Fitting a minibinder to a helical face of a Dendrobium Pol polyprotein

How does a small protein grip a surface where alanine, valine and phenylalanine lie among glutamates, lysines and arginines? It has to cover the nonpolar patches without stranding nearby charges away from water. That is the problem posed by this target, a segment of the retrovirus-related Pol polyprotein from transposon TNT 1-94 of Dendrobium. All structures and binding effects described here are inferred by computation, and none has been observed in an experiment.

The target sequence is MVRLQTLRSQFDMLKMKESESVEEYFNQVIVIVNQLKLNGEFVEDKKVIEKILRSLTRKFEATTVAIEEAKNIEKMSIEGFLGFLQSRELRKKQYDSKPLEEAFQT

The starting binder, 65 residues long, is MSEEDRRLAEALHRAKVREVVQLLRRLSEGEGGEFELTEEQVDFIEDYGRRLAEEAVERARRRRQ

Co-folded model of the target and the binder:
């Protein structure tokens, strides 16, 4: 028997690790959301997106600000949000492999 | 770059991104359209905001030297 209080705490405390991909983190969040639903607590898609935005690693801070300031979270599907973050993740990997100082050396 | 300069650059980056998104919203809504954030716009906003923040930090560093 899993208590709702324990599941809520797990949801609130789950944060993306530096070693994780966006997809790996996202799957962990969805597992907890599904467990909450099985125990009678529905979590709206926008609340899931808001939780993920609060919990991403530091490299996504500017992306988070852009999404929040645009105020269009309610128009995003969960699947579309994942794809959006994966696209940003790919671009940030390109940035990390080419430090900014090297990029300016011409 | 010192840890203090890095924190400042990150804070300025977030502020510049917010400012650019706010401007784009106003322009889009002023034309009567709905504002929708595209992947291309996010890429531009983050890159541009970072450049502005780093220039501001570099300018401050030069004044200290």

The binder's first helix lies along target A62, V65, A66 and E69, a loop passes target A70 and K75, and the second helix meets target F84, R88 and K92. Every substitution is in the binder, and each trial is compared with the parent sequence, meaning the best design up to that point.

What happens with E10P+V42A, one substitution in each helix? The pair brings a large predicted loss. In the parent, E10 only grazes target R58, while V42 rests against target F84 and R88. Proline can strain a helix and alanine offers less surface than valine, but the variant has no reliable docked position in which to check either idea.

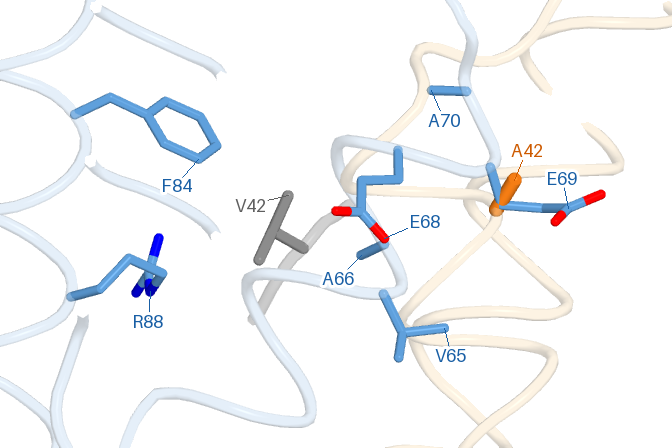
V42A near target F84 and R88, with the old side chain gray, the new one orange and target residues blue. The close-ups each come from a single predicted structure, whose polar contacts are dashed; the text follows the consensus of the predictions, so the two can differ.

How does A11S+H13R fare in the first helix? It is far less likely to bind, by the model, and finds no dependable placement. A11 has no lasting target contact, whereas H13 sits against target A62. A long, charged arginine may suit that small nonpolar spot poorly, though serine's weaker preference for helices could also matter.

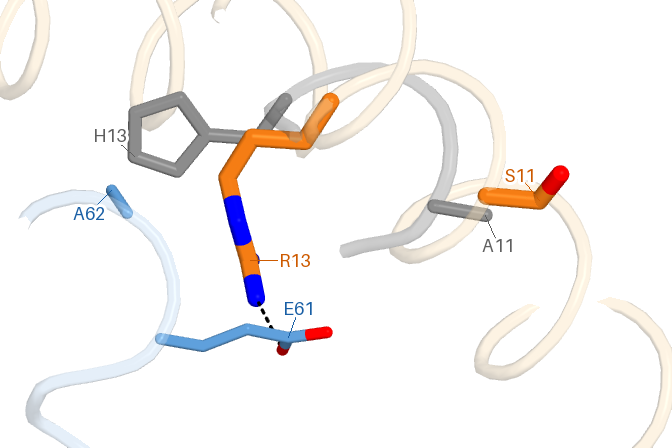
H13R and A11S, with target E61 and A62.

Now take E46A+G49A in the second helix: ahead or behind? It comes out far behind in the prediction, with its docking uncertain. In the parent, G49 makes no steady contact, but E46 lies against target A62 and T63, hydrogen bonds to T63 and forms a salt bridge with K92. Alanine cannot make those polar bonds, which this parent may depend on.

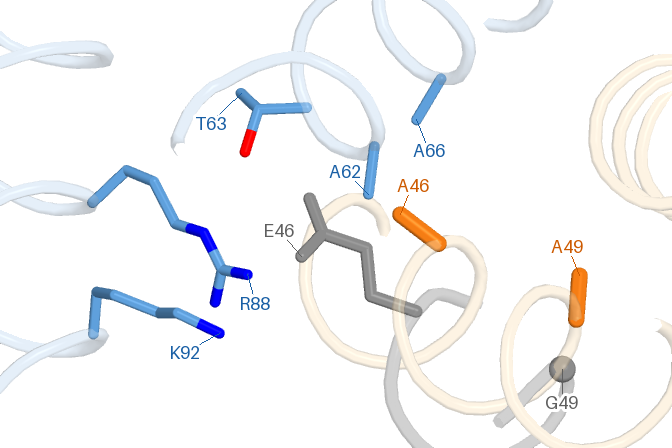
E46A and G49A, with target A62, T63, R88 and K92.

What about removing two acids with E34T+E39L? This is predicted to destabilize the complex. Threonine gives up the salt bridge from loop residue E34 to target K75, although binder E36 takes it over. L39 touches target F84 just as the glutamate does. Elsewhere binder L37 gains a backbone hydrogen bond to target N72 but leaves A66, and binder R25 and V42 also lose packing, so the reshuffled interface seems poorer overall.

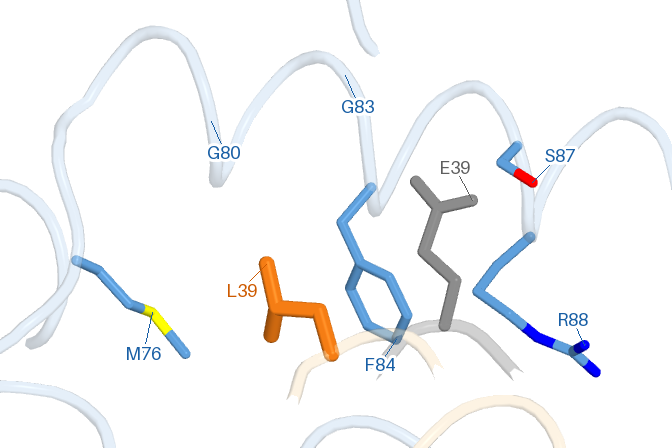
E39L, with target G83, F84 and S87.

Would two leucines, H13L+T38L, make a difference? The predicted loss is large, and the binder cannot be placed with confidence. Loop residue T38 only brushes target F84 in the parent. Leucine looks a reasonable match for target A62, yet it fails here as arginine does, hinting that histidine's shape matters. Both tests include a second substitution, so this remains a guess.

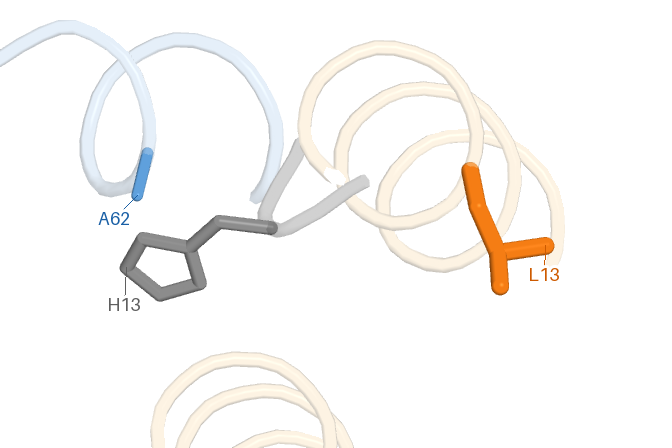
H13L, with target A62.

How does the binder respond to R18G+Q22S+E46Q? The model finds it much less likely to bind and gives no trustworthy arrangement. In the parent, R18 lies across target V65 and pairs with E69, which also hydrogen bonds to binder Q22. Glycine and serine probably cannot reach that far, and glutamine at 46 lacks the charge that pairs with target K92. Any of these could contribute.

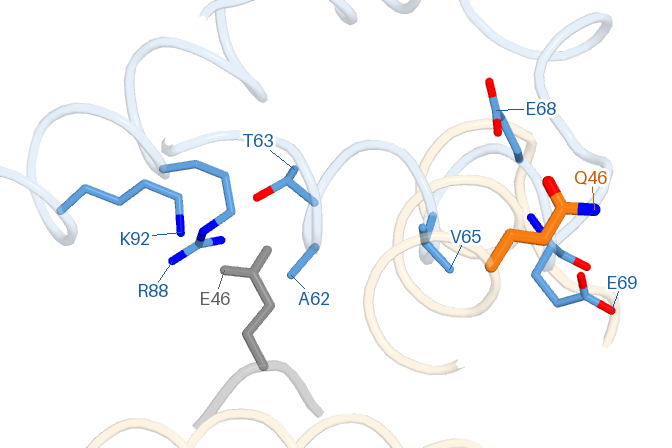
E46Q, with target A62, T63, R88 and K92.

What follows from V21A+R50Q? Here the variant falls far behind in the prediction, without a settled docking. V21 fits among target A66, E69 and A70, and R50 leans on target Y95. Because the target's alanines protrude so little, the binder probably has to supply the bulk, and another alanine may leave a gap.

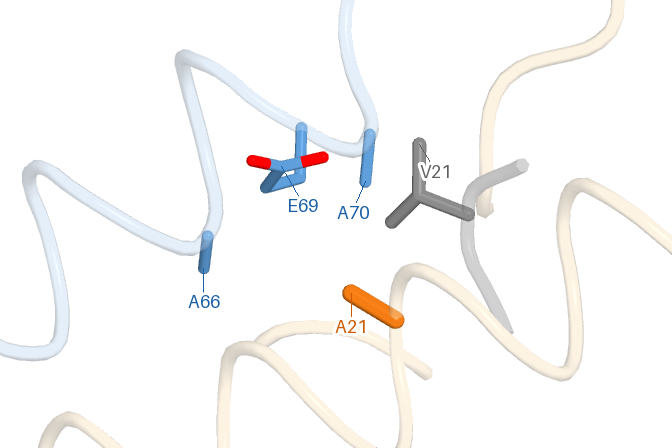
V21A, with target A66, E69 and A70.

And if the substitutions are E10P+K16Y+V42A? The result is a predicted gain, and this variant becomes the parent sequence. A42 keeps the contact with target F84, and binder L37 now packs against target I67 and F84, perhaps because the smaller neighbor lets it settle closer. Binder E46 loses its bond to the backbone of target T63. Only K16Y separates this design from the first trial, so tyrosine makes the difference in this setting. The contacts do not say why, since neither Y16 nor P10 steadily touches the target.

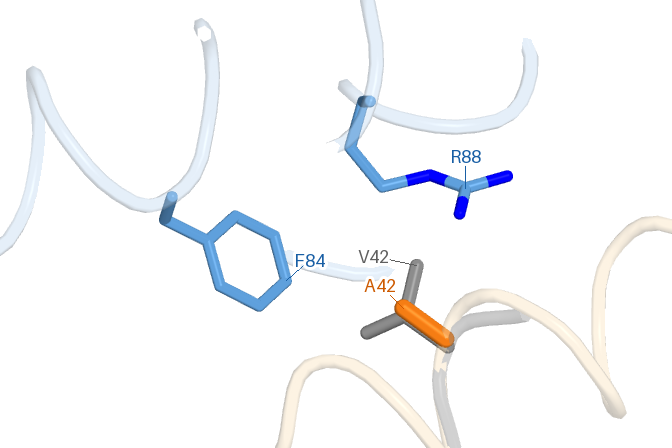
V42A, with target F84 and R88.

Where does F35S+E46D leave the binder? It is predicted to destabilize the complex greatly, leaving no clear bound position. In the parent, F35 covers target A70 and its backbone bonds to N72, while E46 pairs with both target R88 and K92. Serine removes the ring, and aspartate keeps the charge on a shorter arm that may place it badly.

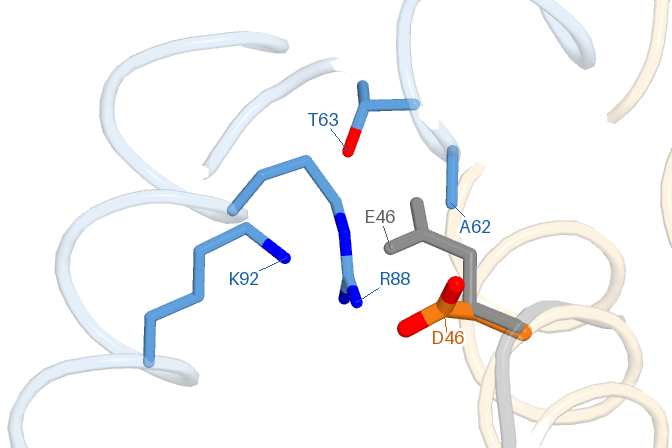
E46D, with target A62, T63, R88 and K92.

What is the effect of R25S+E34L on the residues facing target K71 and K75? A large loss is predicted. S25 escapes the like charge of target K71, but also abandons the arginine's packing on A70 and K71. L34 cannot form the salt bridge to target K75. Neither new residue holds a contact, and any relief from repulsion apparently fails to compensate.

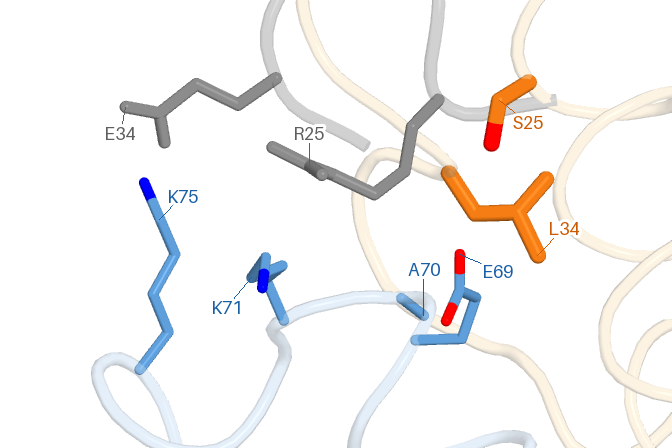
R25S and E34L, with target A70, K71 and K75.

Next, how does R18I+E46D compare? By the model, it is far less likely to bind, and its placement is unresolved. Isoleucine might cover target V65, but it lacks arginine's length and its charge for target E69. With the acid at 46 shortened too, the two effects cannot be separated.

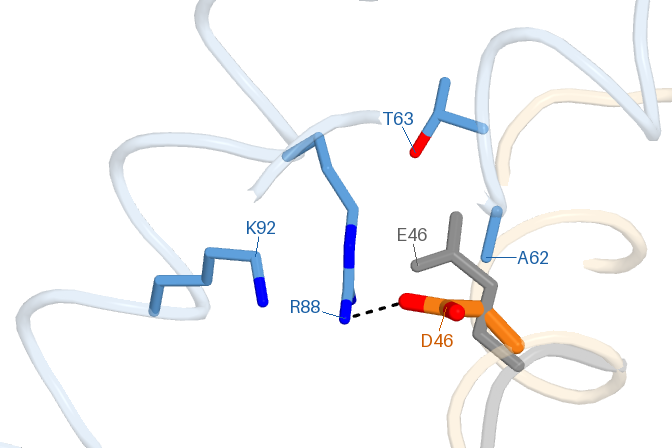
E46D, shown with target T63, R88 and K92.

What if those positions take neutral amides, R18N+E46Q? This too comes out far behind in the prediction, with no convincing docked structure. Amides can hydrogen bond, but cannot reproduce the parent's salt bridges to target E69, R88 and K92. Glycine, isoleucine and asparagine at 18 are all shorter than arginine, so reach may matter, although each arrives with a change at 46.

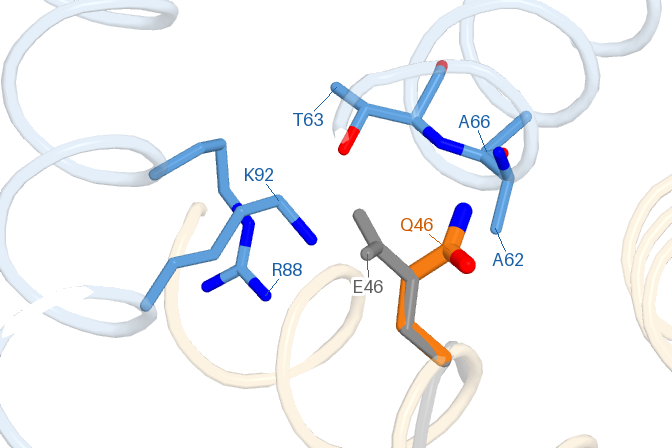
E46Q, with target T63, A66, R88 and K92.

Does A9L+Q41T matter, given that neither parent residue steadily touches the target? The variant is more likely to bind, by the model, and is carried forward as the parent sequence. L9 and T41 make no stable contacts either, but binder D47 gains a salt bridge to target R91. A small shift of the helices could be responsible, though the contacts offer no direct explanation.

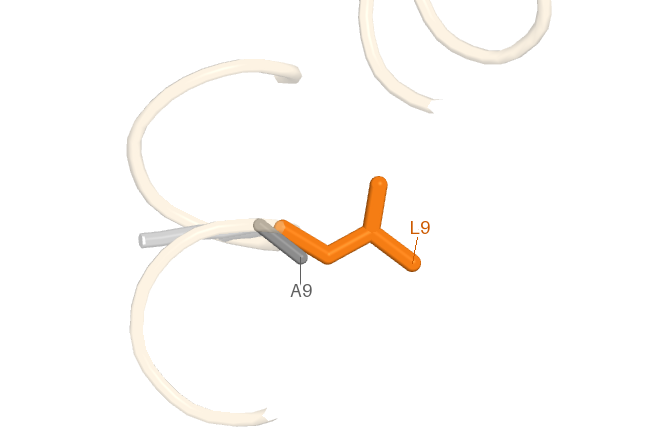
A9L, with no target residue near enough to be drawn.

What do two tryptophans in the loop, E34W+F35W, bring? They bring a large predicted loss and an ill-defined docking. W34 has no charge to offer target K75, and this makes a third losing variant without that glutamate. W35 stays aromatic, but may fit over target A70 less well than phenylalanine.

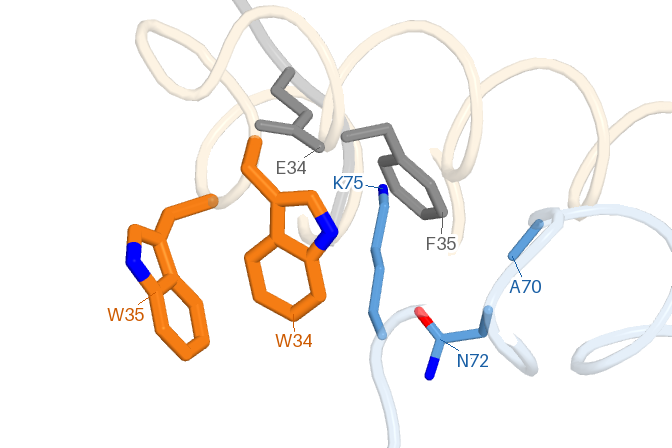
F35W and E34W, with target A70, N72 and K75.

How does E46A+G49A behave on the present parent? This time it is predicted to stabilize the complex, and the variant becomes the parent sequence. A46 merely skims target A62 and R88, giving up the glutamate's hydrogen bond and salt bridges, while A49 stays clear of the target. Binder V17 gains contact with target A62 and binder E39 with G83, although the salt bridges from binder R18 to target E69 and from binder D43 to target R88 disappear.

Alanine may let the surfaces close up, and it usually steadies a helix better than glycine. Since the same pair loses heavily on the starting design, the benefit appears to depend on the substitutions acquired since.

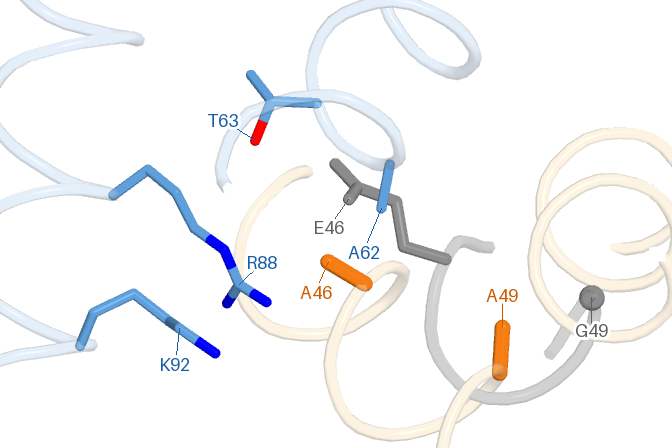
E46A and G49A, shown with target A62, T63, R88 and K92.

What comes of restoring two starting residues with L9A+A42V? The design drops far behind in the prediction. In this parent L9 packs against target L100 and F104, contacts that alanine loses. V42 touches target T63 and A66 as well as F84, but the backbone bond from binder F35 to target N72 is gone. Valine may be wedging the surfaces apart, so extra contacts need not mean a better fit.

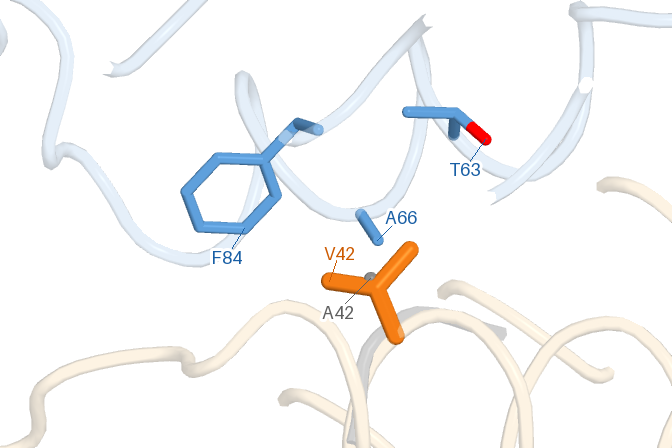
A42V, with target T63, A66 and F84.

The best design overall therefore carries A9L+E10P+K16Y+Q41T+V42A+E46A+G49A. It comes out far ahead of the start in the prediction, and its interface is modelled with confidence.

Its sequence is MSEEDRRLLPALHRAYVREVVQLLRRLSEGEGGEFELTEETADFIADYARRLAEEAVERARRRRQ

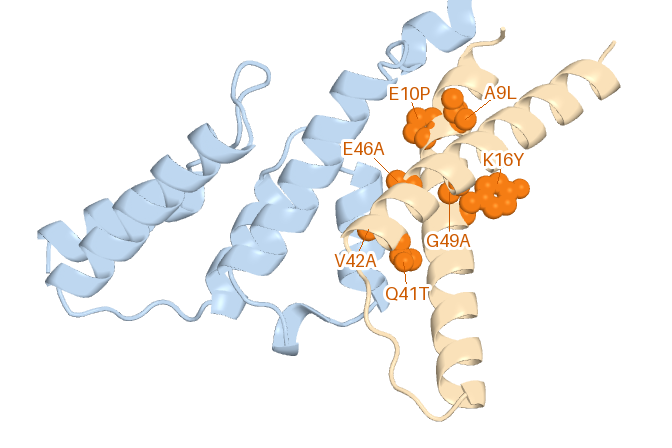
The final complex, with the target pale blue, the binder pale orange and side chains that differ from the start as orange spheres.

So what does this target want? The predictions favor a nonpolar core, with binder V17, V21, F35 and L37 covering the stretch from target A62 to A70, and L37 and a small A42 meeting target F84. Binder L9, P10 and V57 extend the cover to the patch formed by target L100 and F104. Around this core they favor keeping H13 on target A62, long side chains at binder 18 and 25, and polar partners: binder R14 for target E61, Q22 for E69, E34 for K75, D43 for S87, and D47 for R88 and R91.

The predictions also favor tyrosine at 16 alongside P10 and A42, and alanines at 46 and 49 once the other retained substitutions are present. They argue against shrinking V21, replacing H13 or F35, removing the charge at 34, or putting aspartate or glutamine at 46. These substitutions were all tested in combination, so each preference is best read as belonging to the sequence around it.